# Reshaping an antibody against a CPCC domain protein

Our target was a cysteine-rich CPCC domain-containing protein from Streptomycetaceae. The site was a largely helical surface, mixing arginines with hydrophobic side chains and bordered by loops and strands.

The target sequence: MTTYPCPNPACDGRRRTGQYLCWDCWDALPAPARTQLSRRDPAARARLQLLYRQLQAGVPPQRIQIEPIGA

The starting antibody Fv: VH: QVQLVQSGAEVKKPGSSVKVSCKASGYTISDYATEWVRQAPGQGLEWMGIIFRELGTTDYNQRFKGRVTITADESTSTAYMELSSLRSEDTAVYYCARDNGGGLFPLELWGQGTLVTVSS VL: DIVMTQTPLSLSVTPGQPASISCRSSQSLSAKYGLTPLHWYLQKPGQSPQLLIYEVSNRASGVPDRFSGSGSGTDFTLKISRVEAEDVGVYYCMQSLLDPPTFGQGTKLEIK

A model of the two together, with the target as the first chain:
Amino acid sequence: MTTYPCPNPACDGRRRTGQYLCWDCWDALPAPARTQLSRRDPAARARLQLLYRQLQAGVPPQRIQIEPIGA
Amino acid sequence: QVQLVQSGAEVKKPGSSVKVSCKASGYTISDYATEWVRQAPGQGLEWMGIIFRELGTTDYNQRFKGRVTITADESTSTAYMELSSLRSEDTAVYYCARDNGGGLFPLELWGQGTLVTVSS
Amino acid sequence: DIVMTQTPLSLSVTPGQPASISCRSSQSLSAKYGLTPLHWYLQKPGQSPQLLIYEVSNRASGVPDRFSGSGSGTDFTLKISRVEAEDVGVYYCMQSLLDPPTFGQGTKLEIK
């Protein structure tokens, strides 16, 4: 009862509360992107926005790029 | 229709607490982030914090951390902001707002505001 | 915190004339891949703020095309090509690149 659709529109998987993506989509991300998305600092929400916008634009998880933002 | 309806104006004494409600109509409150912004009389806007149950997020502007508690009740589709240890400088209109449909920004839908007056 | 500075703080405009409001951030809001989370809100007299422009130049639903936004880095501009009576209020820019999101101090637009 605590799962949600994966935000990747090409994915029918589900994620648990607090996860940005389902496990398959998360594992598919390039390691630099996972590193940036795992940071907990003032830019964390902006990085998440970058992730979701690329997914909504049809960028597959393997090609997602998350730049370093802020500290 | 999609809207946020807030509880009515309150007059409080210094040192007390206030809890403002924000009821979501036309959508499920836990599907979106709900954020709180205040505006002191004649002043600009100040972000207070956010709740987004889907991501397990509850974060506060550090200037308020320790005095602000933001919660939500999915069964009533209502978010709450509680501000404790009130001071006269906390007199303001308090707004709840929602993001643009799954993103965390911008704040697309706003409640009507709740005036909280803190006076002796 | 990122400081947002608006100029002018007050503006009186004859109906039908253009208006321009500047917003400057204390650090760059531009990120790779097109993310520049700078937004504009209008608070009409006695009302809640309402979203006008998001991410520099995108008009929110229902916002007339006489409103336009531009800018990059630290310098951003909101333009109203022909001011109408319904445009009266206080305009705020807001950044959401770094938490806490912060607002400019506001620009009050009045009709002459």
């Amino acid at each position: 009862m605590t799962t949600y659709p994966c935000p990747n529109p090409a994915c029918d998987g589900r994620r648990r509360t607090g996860q940005y993506l389902c496990w398959d989509c998360w594992d598919a991300l390039p390691a630099p992107a996972r590193t940036q998305l795992s940071r907990r600092d003032p830019a964390a929400r902006a990085r998440l926005q970058l992730l979701y916008r690329q997914l909504q634009a049809g960028v597959p998880p393997q090609r997602i790029q998350i730049e370093p933002i802020g500290a | 229709q999609v809207q946020l309806v807030q509880s009515g104006a309150e007059v409080k004494k210094p040192g007390s607490s206030v809890k403002v409600s924000c009821k979501a109509s036309g959508y499920t409150i836990s599907d979106y982030a709900t954020e709180w912004v205040r505006q002191a009389p004649g002043q600009g806007l100040e972000w207070m914090g956010i709740i987004f149950r889907e991501l397990g997020t509850t974060d506060y502007n550090q200037r308020f951390k320790g005095r602000v508690t933001i919660t939500a009740d999915e069964s009533t589709s209502t978010a709450y902001m509680e501000l404790s240890s009130l001071r006269s400088e906390d007199t303001a209109v308090y707004y709840c707002a929602r993001d643009n449909g799954g993103g965390l920004f911008p704040l697309e839908l706003w409640g009507q505001g709740t005036l909280v007056t803190v006076s002796s | 915190d990122i400081v947002m500075t608006q100029t002018p703080l007050s503006l009186s405009v004859t109906p039908g004339q253009p208006a321009s409001i500047s917003c400057r951030s204390s650090q760059s809001l531009s990120a790779k891949y097109g993310l520049t989370p700078l937004h504009w809100y209008l608070q009409k007299p006695g009302q809640s703020p309402q979203l006008l422009i998001y991410e520099v130049s995108n008009r929110a639903s229902g916002v007339p095309d006489r409103f336009s936004g531009s800018g990059s880095g630290t310098d951003f501009t909101l333009k109203i090509s022909r001011v109408e009576a319904e445009d009266v209020g206080v305009y705020y820019c807001m950044q959401s690149l770094l938490d806490p999101p912060t607002f400019g101090q506001g620009t009050k637009l009045e009709i002459k």

Numbering is sequential along each chain. Antibody residues carry VH or VL, and target residues have no prefix. Every structure and binding change here was computed, not measured.

In the starting model, R45 formed salt bridges with VH E35 and VL D99, R15 with VH E54, and R53 with VL E55. VL L35 lay against A46, Q49, L50 and R53. Each design was built on and compared with the best so far, which we call the reference.

## 1. VH I50E and VL L98Y

Engineered into the reference, VH I50E and VL L98Y greatly loosened predicted binding. VH I50 had rested against R45, and VL L98 against P42 and A43. An acid near R45 might seem attractive, but no reliable pose emerged to show what either the charge or the larger ring did.

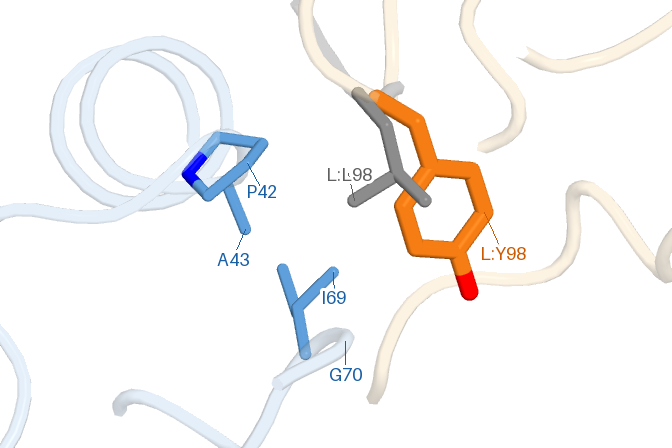
VL L98Y is overlaid on the earlier pose near P42, A43, I69 and G70, with the old side chain gray, the new one orange and target residues blue. In every panel, a dashed line is a polar contact in that particular model; the description keeps to bonds found in a majority of the models.

## 2. VH L104F and VL L35R

Applied to the reference, VH L104F and VL L35R strongly disfavored modelled binding. VH L104 had only grazed R45 and L48, whereas VL L35 had lain along the helix. Placing a positive charge beside R53 may have hurt, though the model could not place this variant with confidence.

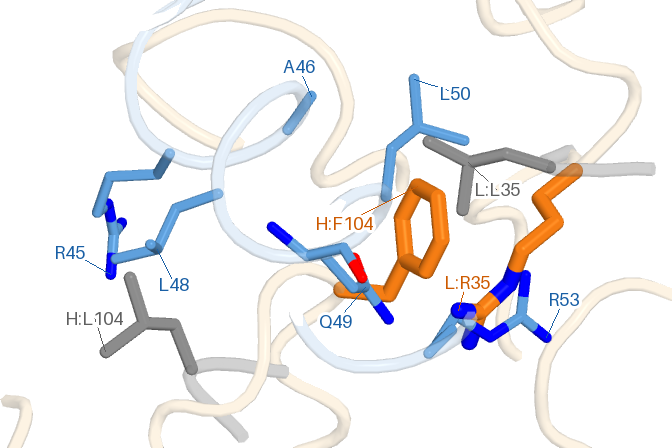
VL L35R and VH L104F are overlaid on the earlier pose beside R45, A46, L48, Q49, L50 and R53.

## 3. VL A31L and VL D99N

The next replacements were VL A31L and VL D99N, and the predicted outcome was essentially no change. The leucine reached A46 and L50. The asparagine kept the backbone hydrogen bond to P42 but reduced the R45 salt bridge to a hydrogen bond. Gains and losses may have cancelled, and the reference stood.

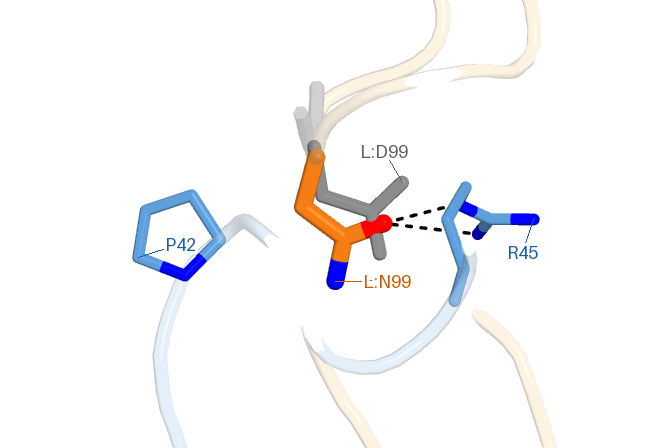
VL D99N is shown with P42 and R45.

## 4. VL A31L and VL L98Q

For VL A31L with VL L98Q, the computed verdict was an impaired binder. VL L31 again met A46 and L50, but the glutamine gave up close contact with P42 and A43, and VH E54 lost its bridge to R15. That small nonpolar patch probably suited leucine better than an amide.

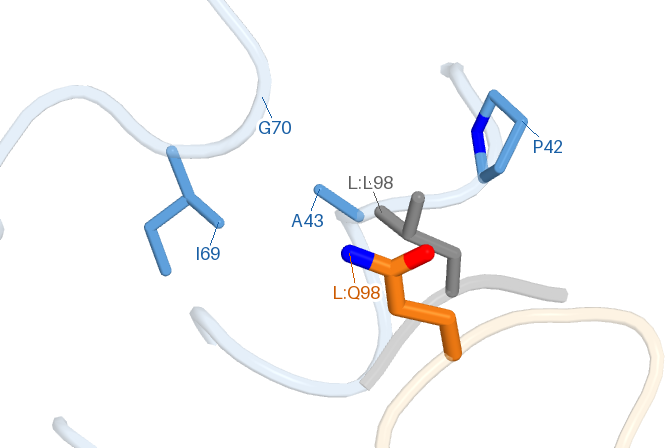
VL L98Q is shown with P42, A43, I69 and G70.

## 5. VH L55Q and VL L97Y

With VH L55Q and VL L97Y in place, predicted binding fell sharply. VH L55 had skimmed the region around Y20, and VL L97 had leaned on I69. One leucine became polar and the other bulkier, but without a dependable pose the cause remained unclear.

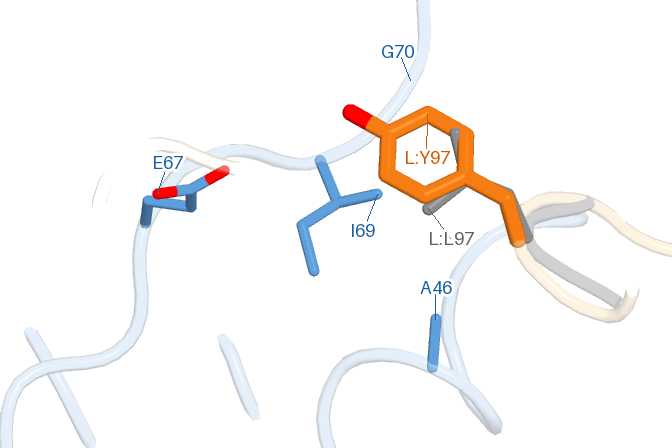
VL L97Y is shown with A46, E67, I69 and G70.

## 6. VL Y33F and VL L98Q

Built into the reference, VL Y33F and VL L98Q loosened modelled binding considerably. The pair removed the hydroxyl of a tyrosine that had hydrogen-bonded to Q65, along with the leucine covering P42 and A43. No trustworthy pose resulted, and the starting design remained our reference.

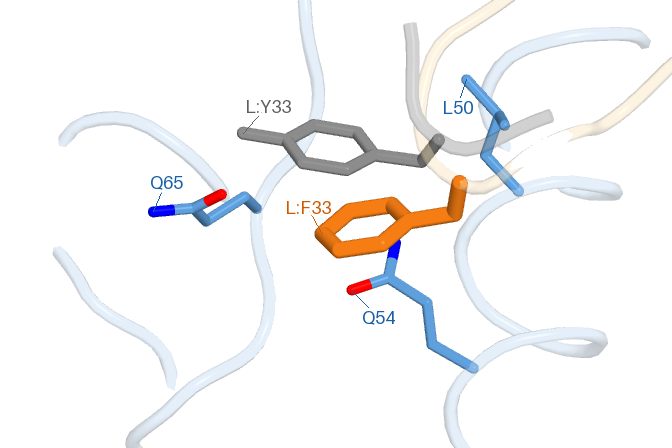
VL Y33F is shown with L50, Q54 and Q65.

## 7. VH G102I and VL A31L

Applied together, VH G102I and VL A31L favored predicted binding. The glycine had made no lasting contact, and the alanine had only brushed E67. Now VH I102 lay against Y52, VL L31 settled against L50 and I69, and VH F52 met R45. Both larger side chains plausibly buried more hydrophobic surface. This design became the reference.

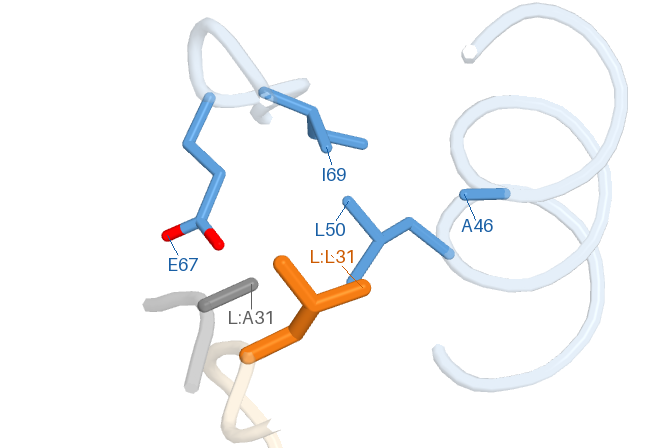
VL A31L is shown with A46, L50, E67 and I69.

## 8. VL Y33F and VL P101L

Then came VL Y33F and VL P101L, and the computed outcome was an improvement. The phenylalanine lost the hydrogen bond to Q65 but gained L50, keeping contact with Q54 and a backbone hydrogen bond to R53. VL L101 pressed against R45, which the proline had scarcely reached. Both replacements were carried forward. VL Y33F had also been in design 6, so its partner or background apparently mattered.

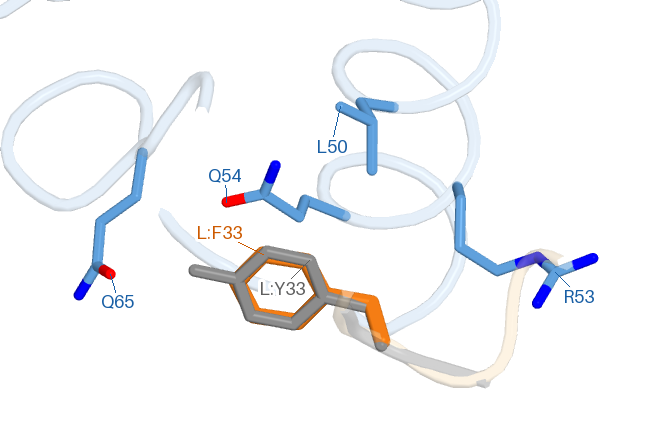
VL Y33F is shown with L50, R53, Q54 and Q65.

## 9. VH E54Y and VL F33N

For VH E54Y with VL F33N, the predicted verdict was a badly impaired binder. The tyrosine traded a backbone hydrogen bond with G18 for contact with Y20. The asparagine kept its backbone bond to R53 but left L50 and Q54. Losing either the acid near R15 or the ring over L50 could have been costly.

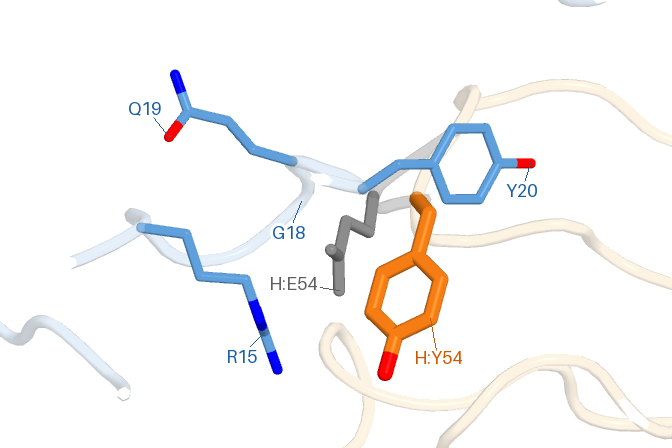
VH E54Y is shown near R15, G18, Q19 and Y20, with the old binder overlaid on the new pose.

## 10. VH L55S and VL L31P

With VH L55S and VL L31P present, modelled binding dropped steeply. The serine just brushed G18, where leucine had held no steady contact. The proline abandoned L50 and I69, and nearby VL L35 slipped off R53. Proline's short reach and constrained backbone probably suited this loop poorly.

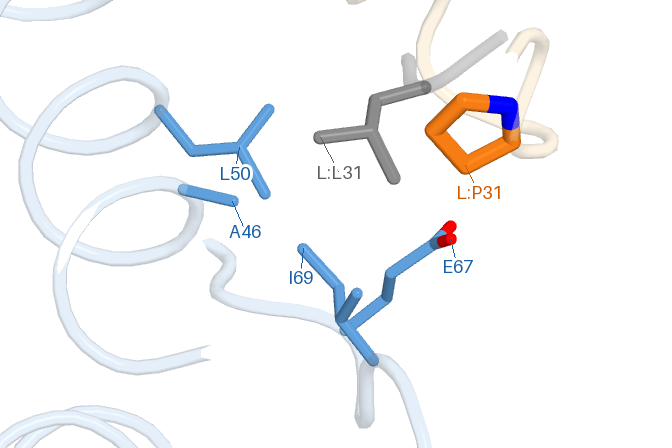
VL L31P is shown with A46, L50, E67 and I69.

## 11. VL L31G and VL S96R

Introduced into the reference, VL L31G and VL S96R greatly weakened predicted binding. The antibody adopted a different pose, with VL G31 near D27. VL R96 made a backbone hydrogen bond to R16, whereas the serine had sat near R45 and Q49. A lost hydrophobic anchor or added charge near R45 might have displaced it.

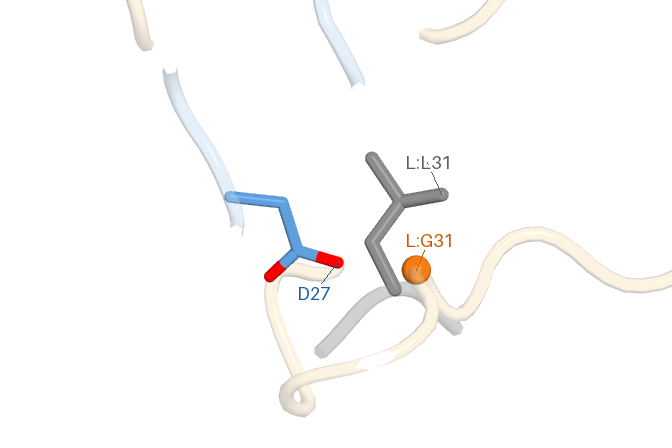
VL L31G is shown near D27, with the old binder overlaid on the new pose.

## 12. VL P37A and VL S96N

Applied to the reference, VL P37A and VL S96N heavily disfavored computed binding. Both original residues had lightly touched Q49; the asparagine still did, but the alanine did not. The pose shifted, and VL L35 lost R53. Such faint contacts hardly explained the decline, so these positions may have supported loop shape.

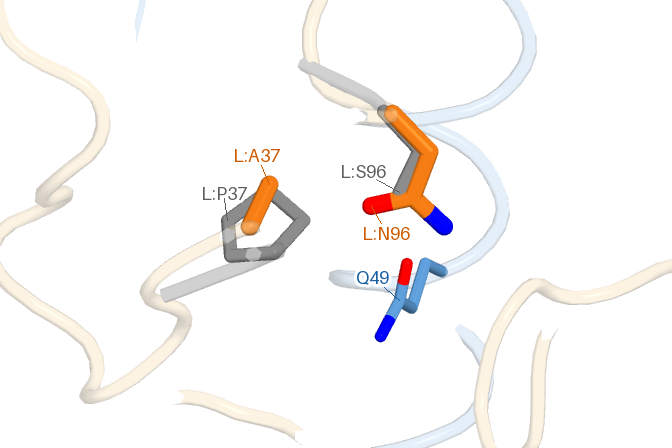
VL S96N and VL P37A are shown with Q49.

## 13. VH G56Y and VL D99W

The binder next received VH G56Y and VL D99W, and the predicted outcome was a large decline. The tyrosine found a new contact with T17. The tryptophan held on to P42 but forfeited the R45 salt bridge, and VL L101 also came off R45. Since asparagine had been tolerated in design 3, bulk or lost hydrogen bonding may have mattered more than charge alone.

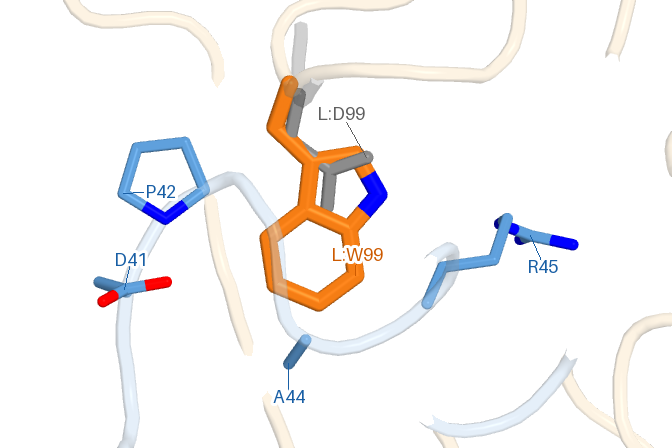
VL D99W is shown with D41, P42, A44 and R45.

## 14. VH I102G and VL L31A

For VH I102G with VL L31A, the modelled verdict was a much poorer binder. Undoing design 7 produced a different pose, in which VL A31 met W23 and D27 instead of L50, E67 and I69, and VH G102 lost the light touch on Y52. This supported the value of the pair without separating their contributions.

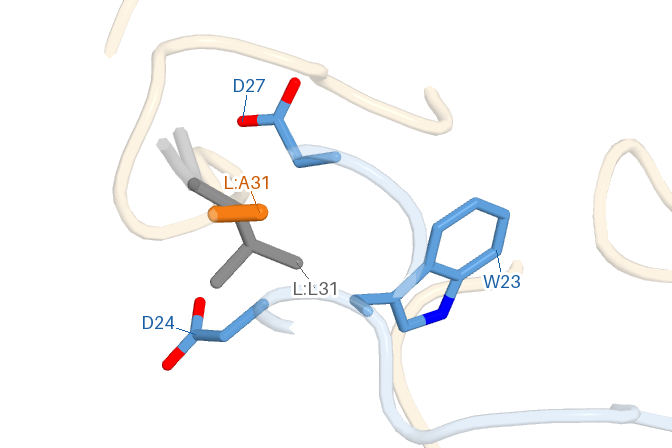
VL L31A is shown near W23, D24 and D27, with the old binder overlaid on the new pose.

## 15. VL G34Q and VL L98F

With VL G34Q and VL L98F in place, predicted binding fell a long way. The glycine's backbone hydrogen bond to R53 disappeared as the pose shifted, and the phenylalanine lay on D41 and P42 rather than P42 and A43. Glycine may have allowed a backbone turn that glutamine resisted, or the ring may have been too large.

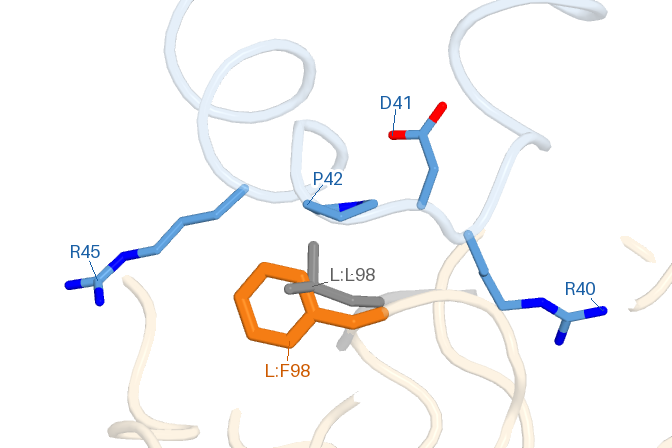
VL L98F is shown near R40, D41, P42 and R45, with the old binder overlaid on the new pose.

## 16. VH G56D and VH G101I

Engineered into the reference, VH G56D and VH G101I tightened predicted binding. Neither glycine had engaged the target steadily. The isoleucine now covered L48, while the aspartate skimmed T17 and G18. Elsewhere, VH D99 gained a salt bridge to R45, VH E54 met R15, and VH L104 met Q49. Hydrophobic contact may have helped seat CDR-H3. This design became the reference.

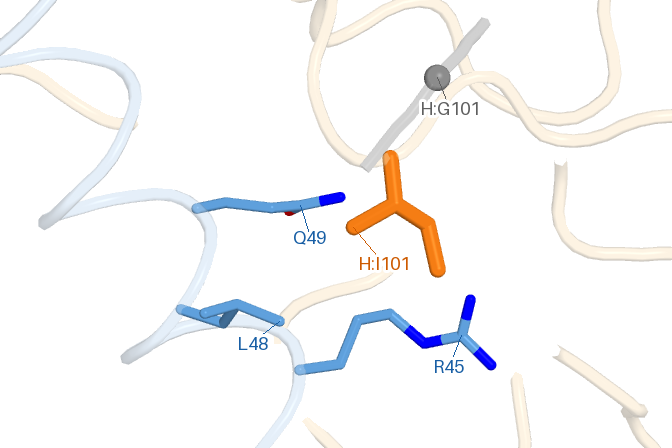
VH G101I is shown near R45, L48 and Q49, with the old binder overlaid on the new pose.

## 17. VH R53L and VH N100D

Applied to that reference, VH R53L and VH N100D were roughly neutral for predicted binding. Arginine and leucine alike only grazed T17, and neither residue at VH 100 held the target, suggesting peripheral roles. VL L98 lost contact with P42, and the pair was not kept.

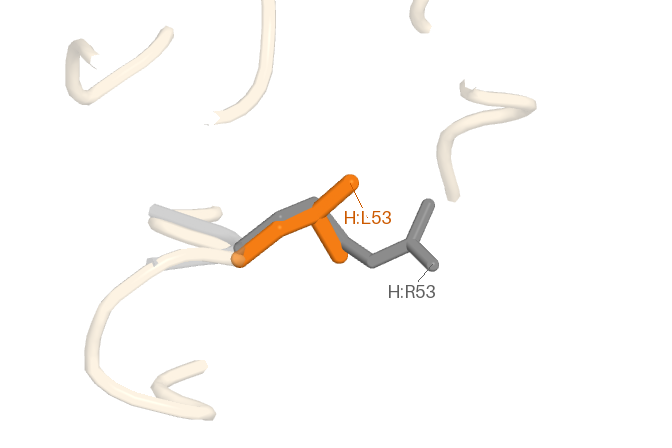
VH R53L is shown with no target residue close enough to draw.

## What the predictions favored

Design 16 was the best overall, with a confidently modelled interface and far better predicted binding than the start. It carried VH G56D, VH G101I, VH G102I, VL A31L, VL Y33F and VL P101L.

Its sequence: VH: QVQLVQSGAEVKKPGSSVKVSCKASGYTISDYATEWVRQAPGQGLEWMGIIFRELDTTDYNQRFKGRVTITADESTSTAYMELSSLRSEDTAVYYCARDNIIGLFPLELWGQGTLVTVSS VL: DIVMTQTPLSLSVTPGQPASISCRSSQSLSLKFGLTPLHWYLQKPGQSPQLLIYEVSNRASGVPDRFSGSGSGTDFTLKISRVEAEDVGVYYCMQSLLDPLTFGQGTKLEIK

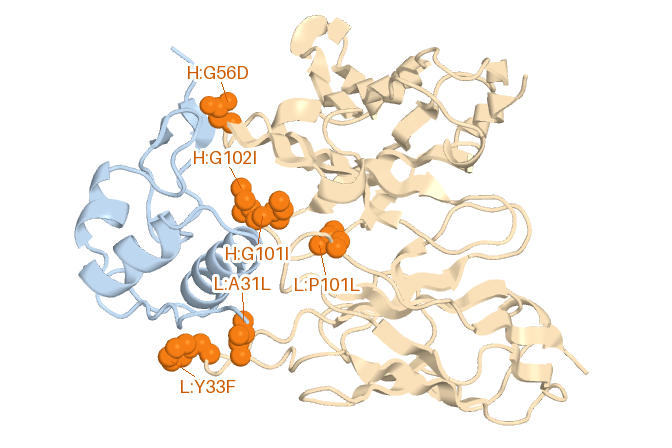
The final complex shows the target in pale blue and the binder in pale orange, with side chains that differ from the start as orange spheres.

So what did this target want? Because replacements came in pairs, the lessons for single positions are inferences. The predictions favored acids facing its arginines: VH E35, VH D99 and VL D99 around R45, VH E54 at R15, and VL E55 at R53.

Around those charges, they favored mostly aliphatic side chains: VH I101 on L48, VH I102 on Y52, VL L31 and VL L35 around L50, VL L97 on I69, VL L98 on P42 and A43, and VL L101 along R45. They also favored keeping an aromatic ring at VL 33 and glycine at VL 34.

They disfavored designs that shortened VL L31, put glutamine or an aromatic ring at VL 98, placed tryptophan at VL 99, altered VL S96, or brought new arginines close to the target's own.